# Editing an antibody against a winged helix-turn-helix domain-containing protein

The target is a winged helix-turn-helix domain-containing protein: MKKTHKNRLVDYLSKHGSITSLEAIRDLGNTRLSATIHTLRHHDKYIIYSDMVEVENRFGGTTKVARYFADKNPISGELRKTIF

The starting antibody Fv, with each chain numbered sequentially: VH: QVQLQESGPGLVKPSETLSLTCTVSGGSVSSGREIWGWIRQPPGKGLEWIGSIFGRENTKYNPSLKSRVTISVDTSKNQFSLKMNSMTAADTAVYYCARLRHTDSPDGSPRVLPYIDYWGQGTLVTVSS VL: QSALTQPPSVSGAPGQRVAISCTGSSANIGASNGVHWYQQLPRTAPKLLIYGNSKRPSGVPDRFSGSQSGTSASLVITGLQPEDEADYFCQSVDRSLSRLVFGTGTKVTVL

Folding the sequences together gives this model.
Amino acid sequence: MKKTHKNRLVDYLSKHGSITSLEAIRDLGNTRLSATIHTLRHHDKYIIYSDMVEVENRFGGTTKVARYFADKNPISGELRKTIF
Amino acid sequence: QVQLQESGPGLVKPSETLSLTCTVSGGSVSSGREIWGWIRQPPGKGLEWIGSIFGRENTKYNPSLKSRVTISVDTSKNQFSLKMNSMTAADTAVYYCARLRHTDSPDGSPRVLPYIDYWGQGTLVTVSS
Amino acid sequence: QSALTQPPSVSGAPGQRVAISCTGSSANIGASNGVHWYQQLPRTAPKLLIYGNSKRPSGVPDRFSGSQSGTSASLVITGLQPEDEADYFCQSVDRSLSRLVFGTGTKVTVL
């Protein structure tokens, strides 16, 4: 199960470059995105940064959510890793 | 393009804490893809990496200094900073802030190599009673 | 601390070729961790000269070139100019020490 979530997230980031928790639930069935990101950062050494982005809410305003971005080869999609 | 400027005291007493700030112009400390670092050079001597921060949260410190060093980012002021506790005469040096970038590994592996693409002008910090 | 070893000085006349060696170990240069070079003119901050073994940033003349083989790297200056008189430092990453490591530095003197 955890191996499947990790592999799904790596594949998604390779293809799309970034992800939010909503997208992780909808597209990957992952309700614990931050935990999976922690594993990718610290165990696999992938370079993943985050930023707060605004998304439209159903009340006509915006809500700030975290978006995670992977550093990747733009041609192959291979995710880059830190040398440390 | 990117310019880095150190500010802080030039004189620190033994056992006290050094606090330096680096102001970034022509770039953003909050961009998340860059590494911000501190390097020092004792007068007439070589260079020593103190530590780095990737984005706002991923710190790496020289293991020989780790117990007394903190690097942090202030995105509202577009600055990053160095605090170094328990200063001694051996810490007298020119302190440089720096921007590090990544380049692809020559062997084709996904591991990227950090290098310093911009240096600040440097600030001399003397530790003297 | 452990450093990459460089000759303390090299010299040459204007127009000549000089080479600066940078010797490391299997934990740094020999692990394909890349070698970068910095030029430090007198009383100034270092500046990037070569990165990723051999790449030149914009604005660095092509008379500067870098290479890496085994546990060593080399910076070559052809057509030596008076303004090249400076200290030169190599830099890599050492995995066993978990840090950036710099060379001991080389003073280039233009005769």

Every structure and binding effect described here is a computed prediction, not a measurement.

## 1. Heavy G32D

With heavy G32D, the antibody is expected to bind about as tightly as the starting design, which remains the incumbent, or best design so far. The CDR-H1 glycine only grazes target Y49, while aspartate rests against it. The added contact brings no clear benefit.

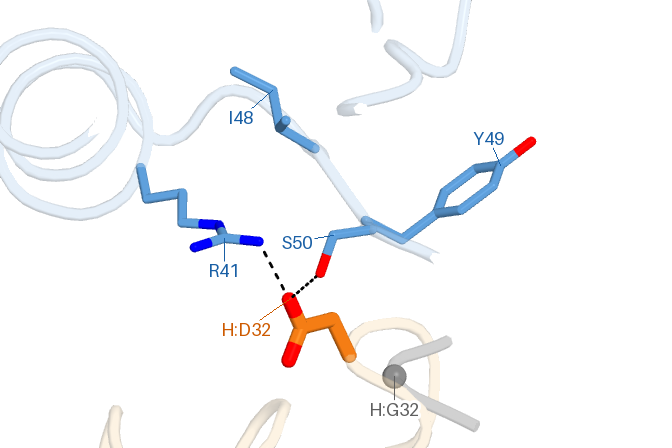
Heavy G32D near target R41, I48, Y49 and S50, with the old binder overlaid on the new pose (old side chain gray, new orange, target blue). In every panel, a dashed line is a polar contact in that particular model; a bond that most other predictions lack is treated as absent in the text.

## 2. Heavy V112Y + light S98D

Heavy V112Y + light S98D leaves the predicted hold looser than the incumbent's. Heavy V112, in CDR-H3, lies against target R80 and shares a backbone hydrogen bond with target K81, while light S98 skims target F84. The mutant cannot be placed reliably. Tyrosine may be too bulky beside that backbone pairing, but either edit could be responsible.

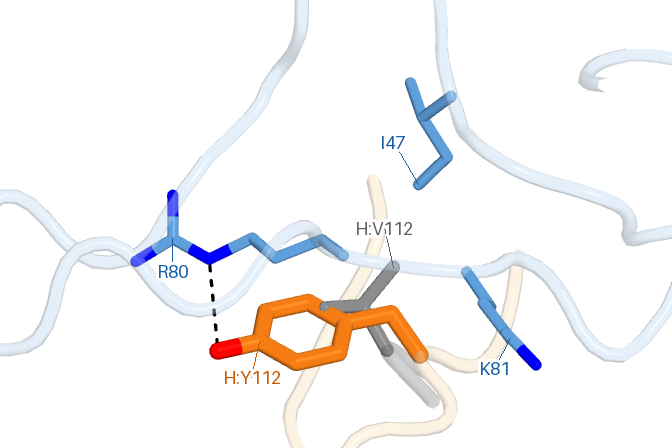
Heavy V112Y with target I47, R80 and K81.

## 3. Heavy R111K

Heavy R111K pushes predicted binding downward. The CDR-H3 arginine leans on target I83, and the lysine version has no dependable modelled position. Both residues are positive, so the loss probably concerns arginine's shape or reach more than its charge.

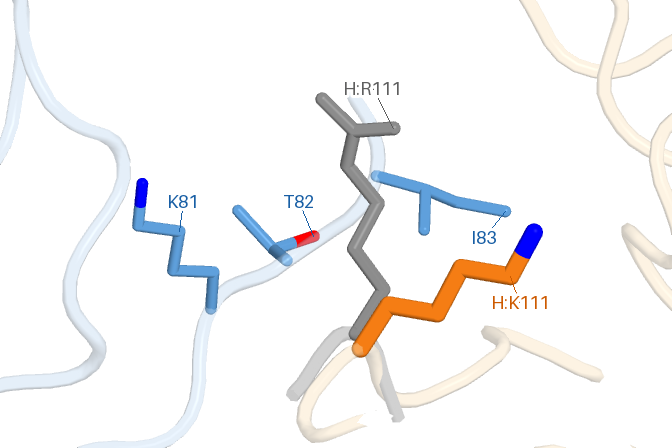
Heavy R111K with target K81, T82 and I83.

## 4. Heavy F54L + heavy D104E

Consider heavy F54L + heavy D104E, which leaves predicted binding roughly unchanged. In CDR-H2, phenylalanine touches target I47, whereas leucine meets target Y49. In CDR-H3, the longer glutamate preserves aspartate's salt bridge to target R80. The pair is not carried forward.

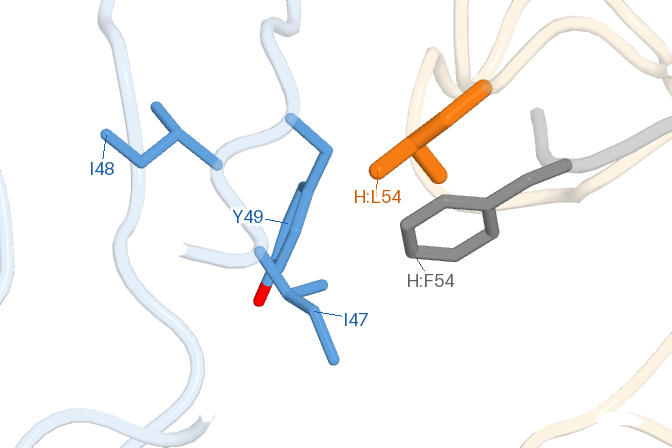
Heavy F54L with target I47, I48 and Y49.

## 5. Heavy V112I + heavy L113S

For heavy V112I + heavy L113S, the computed outcome is strongly negative for binding. In the incumbent, heavy V112 pairs with the backbone of target K81, and heavy L113 sits against target I83. The mutant yields no trustworthy pose. Replacing leucine with small, polar serine plausibly removes hydrophobic support from target I83, although that edit is not tested alone.

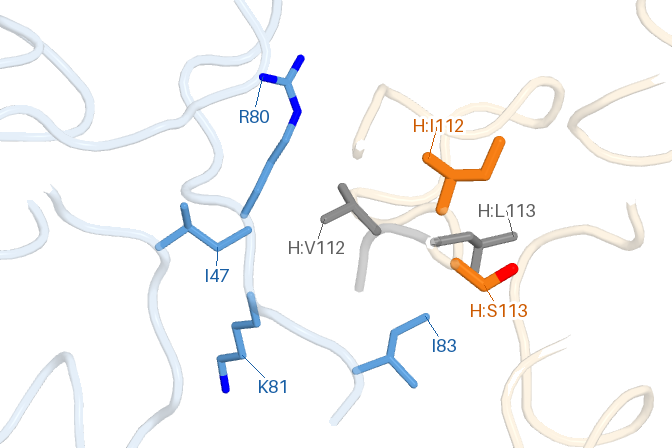
Heavy V112I + heavy L113S with target I47, R80, K81 and I83.

## 6. Heavy R56K

With heavy R56K, binding is expected to stay about the same. The CDR-H2 arginine only brushes target S50, and lysine makes no lasting contact, so there seems little to lose here. The starting design is still the incumbent.

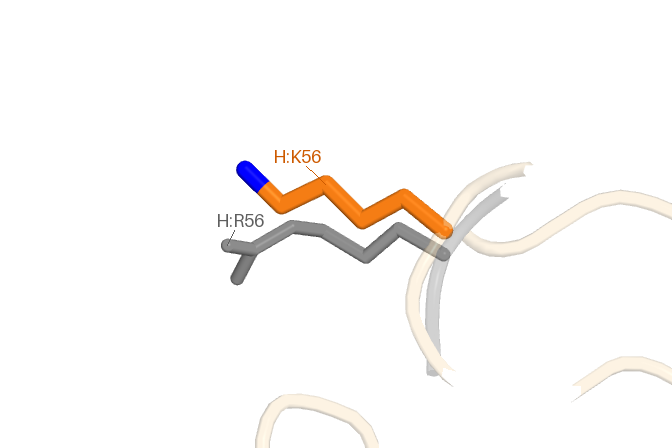
Heavy R56K, with the old binder overlaid on the new pose and no target residue close enough to draw.

## 7. Heavy F54L

Heavy F54L alone tightens the predicted hold and becomes the incumbent. Its own contacts do not explain this, since leucine has less contact with target I47 than phenylalanine does. The gains appear elsewhere: heavy K60 reaches target T82, and light R95 hydrogen-bonds to the backbone of target I83.

The smaller side chain may let the antibody settle differently. The comparison with mutant 4 also suggests that heavy D104E cancels the benefit there, despite keeping its salt bridge.

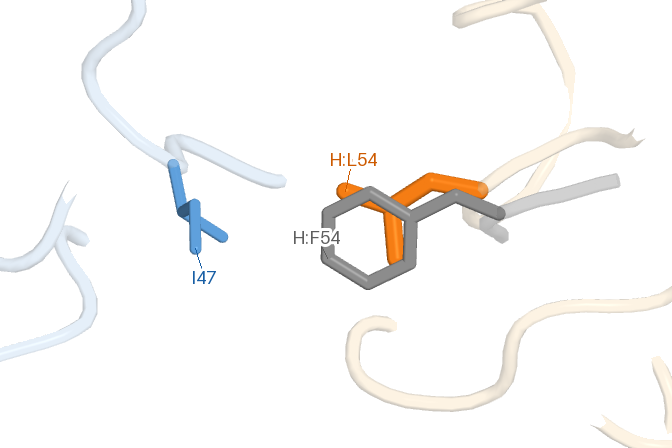
Heavy F54L with target I47.

## 8. Heavy V112I + light L100F

Heavy V112I + light L100F lowers predicted binding. Isoleucine keeps valine's contacts and adds target I47, while the CDR-L3 phenylalanine touches target F84 just as leucine does. Heavy N58 also meets target R41. However, heavy K60 leaves target T82, and light R95 no longer rests on target I83. Extra bulk may shift the fit, so that local gains cost contacts nearby.

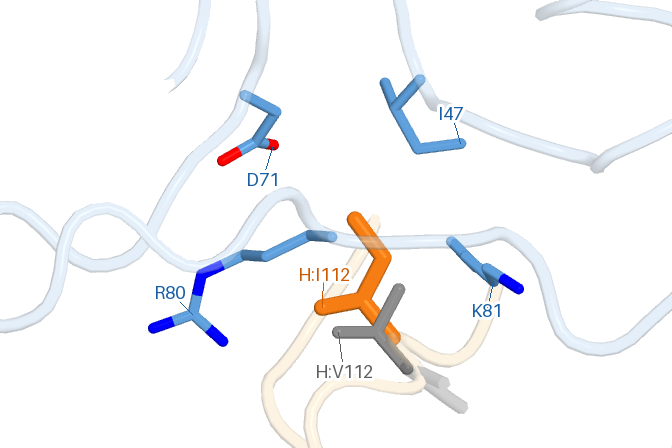
Heavy V112I with target I47, D71, R80 and K81.

## 9. Light N33D + light V93K

Consider light N33D + light V93K, which sharply worsens predicted binding. In the incumbent, light N33 in CDR-L1 touches target I83, and light V93 in CDR-L3 touches both I83 and F84. The mutant has no reliable pose to inspect. A likely cause is the cost of stripping water from charged groups beside these hydrophobic residues, though each edit's share is unknown.

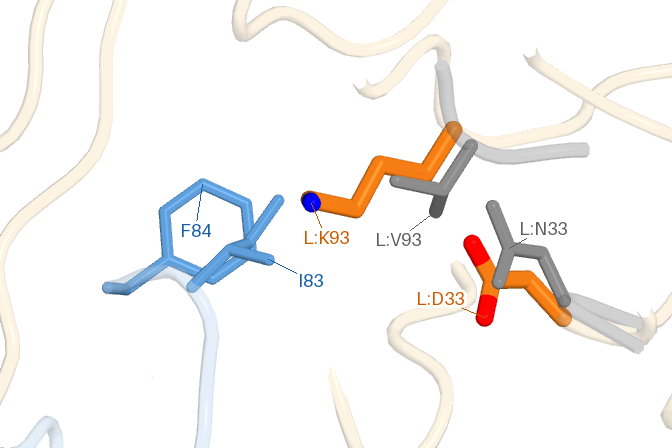
Light N33D + light V93K with target I83 and F84.

## 10. Heavy E57R + heavy K60A

Against the incumbent, heavy E57R + heavy K60A computes as a loss for binding. Reversing the charge at heavy 57, in CDR-H2, trades a salt bridge with target R41 for a glancing contact with target H42. Alanine at heavy 60 removes a positive charge near target K45 and still touches target F84, but gives up target T82.

Heavy P114 gains contact with target F84, while light N33 loses target I83 and light R95 loses its hydrogen bond there. Any relief from charge repulsion appears insufficient to cover the losses.

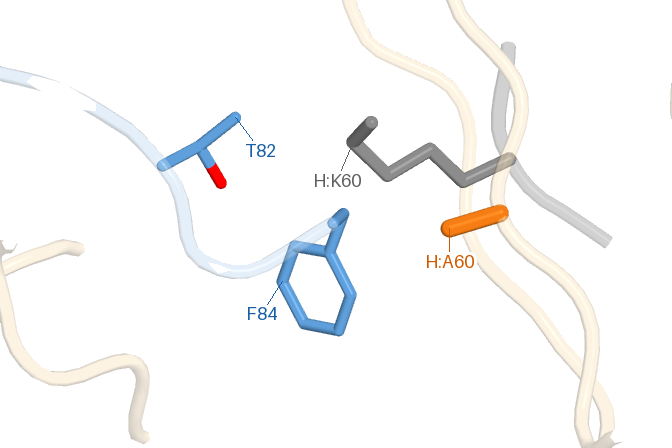
Heavy K60A with target T82 and F84.

## 11. Heavy E57R

With heavy E57R alone, the antibody is expected to bind less tightly. The salt bridge to target R41 disappears, the new arginine finds no steady partner, and heavy K60 slips off target T82. This edit is therefore harmful by itself, probably because target R41 favors an acidic neighbor over another positive charge.

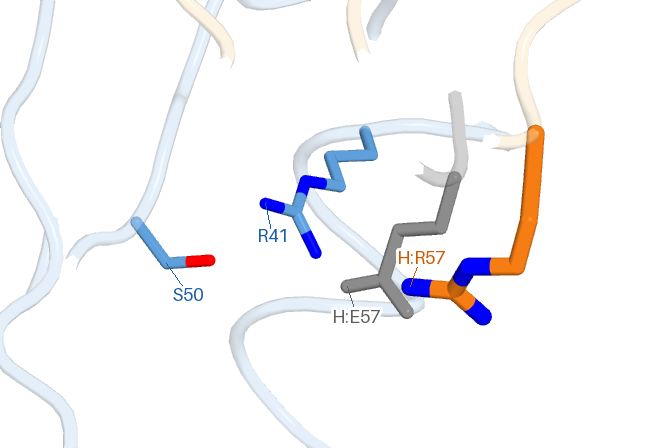
Heavy E57R with target R41 and S50.

## 12. Heavy P110E + heavy R111V

Heavy P110E + heavy R111V leaves the modelled hold about where it was. The CDR-H3 glutamate retains proline's contact with target E78 and its backbone bond to target K81. It adds a hydrogen bond to target N73 and a salt bridge to target R80, but also puts negative charge beside E78. Valine, like arginine, touches target I83.

CDR-H2 picks up contacts with target Y49 and R41, while heavy V112 loses target R80 and light R95 loses its bond to target I83. The gains and costs may cancel, and the incumbent stays.

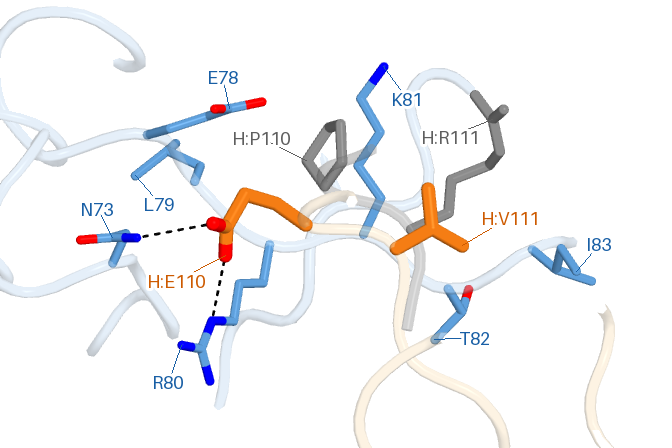
Heavy P110E + heavy R111V with target N73 and the stretch from E78 to I83.

## 13. Heavy R111W + light S98D

Heavy R111W + light S98D pushes predicted binding upward, and both edits join heavy F54L in the incumbent. Where arginine meets only target I83, tryptophan spreads across target K45, K81, T82 and I83. Its broad ring is suited to lying against the hydrocarbon stems of lysines. In CDR-L3, aspartate replaces a faint contact with target F84 with a salt bridge to target K45.

CDR-H2 gains contacts with target Y49, R41 and H42 but loses T82, and the light N33 contact and light R95 hydrogen bond to target I83 go. Both edits look plausible, and this mutant cannot divide the credit.

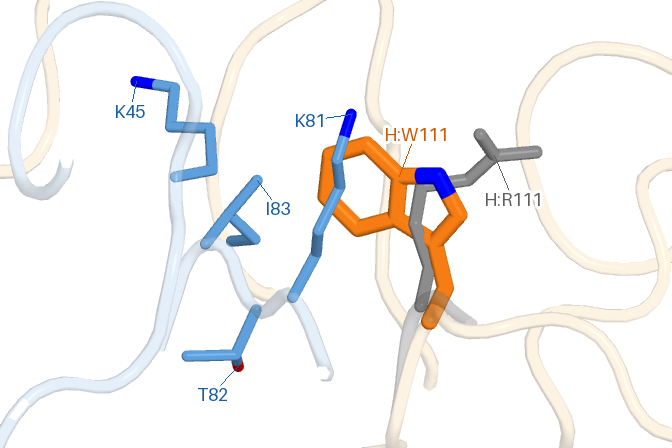
Heavy R111W with target K45, K81, T82 and I83.

## 14. Heavy H102E + light N53S

Consider heavy H102E + light N53S, which weakens predicted binding. The CDR-H3 histidine nestles against target I47 and T82 and hydrogen-bonds to the latter. Glutamate keeps the bond but loses the ring's packing and sits near the likewise negative target D71, while heavy V112 picks up target I47. Light 53, in CDR-L2, has no steady contact in either form, making the heavy edit the likelier cause.

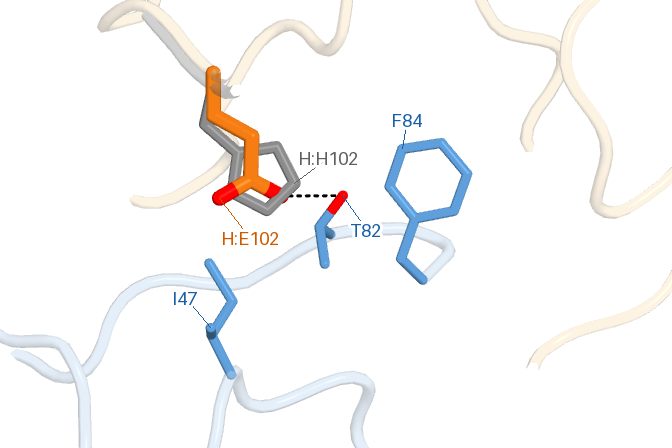
Heavy H102E with target I47, T82 and F84.

## 15. Heavy R56G + light L97R

For heavy R56G + light L97R, computed binding is essentially flat, and neither edit is kept. Neither position steadily engages the target before or after. Other contacts shuffle: heavy R33 hydrogen-bonds to target Y49 as heavy L54 leaves it, heavy K60 moves from target H42 toward K45, and heavy W111 loses target I83. These shifts have no clear net effect.

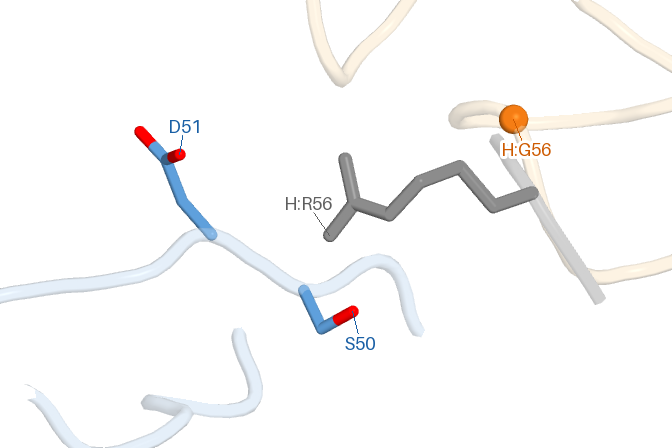
Heavy R56G with target S50 and D51.

## 16. Heavy K60S + light D98S

With heavy K60S + light D98S, the antibody is expected to bind more tightly, and this mutant becomes the incumbent. Serine at heavy 60 gives up lysine's contact with target H42, stays against target F84 and hydrogen-bonds to its backbone. Light 98 returns to its original serine, losing the salt bridge to target K45 and just grazing target I83. Heavy N58 also lets go of target R41.

A short, neutral hydrogen-bonding group may suit heavy 60, where lysine sometimes lies near the positive target K45. The edits are not separated, but the light D98 salt bridge is evidently dispensable in this setting.

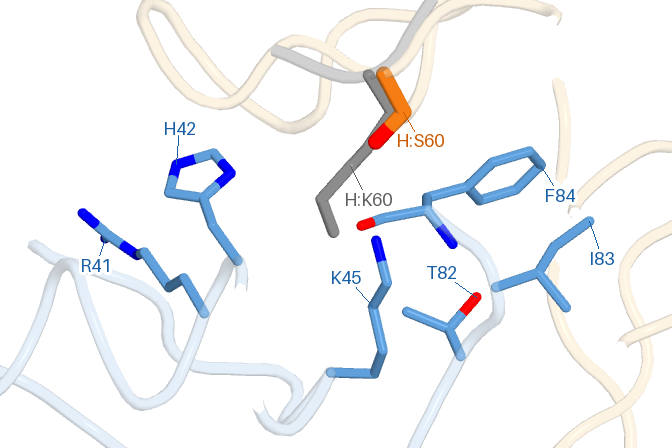
Heavy K60S with target R41, H42, K45, T82, I83 and F84.

## The resulting design

The best design overall carries heavy F54L + heavy K60S + heavy R111W, with the original light chain. It is predicted to bind far better than the start, and its modelled interface is moderately confident.

Its sequence: VH: QVQLQESGPGLVKPSETLSLTCTVSGGSVSSGREIWGWIRQPPGKGLEWIGSILGRENTSYNPSLKSRVTISVDTSKNQFSLKMNSMTAADTAVYYCARLRHTDSPDGSPWVLPYIDYWGQGTLVTVSS VL: QSALTQPPSVSGAPGQRVAISCTGSSANIGASNGVHWYQQLPRTAPKLLIYGNSKRPSGVPDRFSGSQSGTSASLVITGLQPEDEADYFCQSVDRSLSRLVFGTGTKVTVL

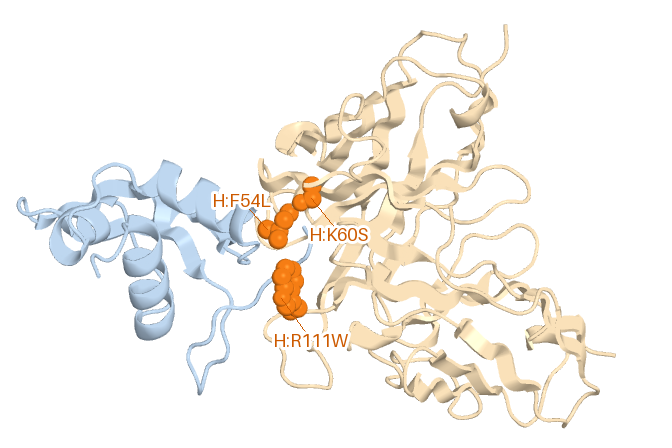
The whole final complex, with the target pale blue, the binder pale orange and side chains that differ from the start as orange spheres.

## What this target wants

The predictions favor a largely hydrophobic cradle for the target's terminal I83 and F84. Heavy I35, W49, L100 and P114 line it along with light V93 and L100, and heavy S60 supplies a small polar partner for the F84 backbone. Just upstream, heavy P110 and V112 pair backbone to backbone with target K81, while the best design lays a broad aromatic, heavy W111, across the neighboring surface.

Around this core, the models favor leucine over phenylalanine at heavy 54, histidine at heavy 102 against target I47 and T82, and acids facing the target's arginines: heavy E57 for R41 and heavy D104 for R80. Heavy 32 and 56 appear tolerant of the edits tried.

The predictions argue against arginine at heavy 57 and lysine at heavy 111. On the less direct evidence of paired edits, they also discourage extra bulk at heavy 112, a small polar residue at heavy 113, an acid near target D71, and new charges at light 33 and 93, beside the target's hydrophobic tail.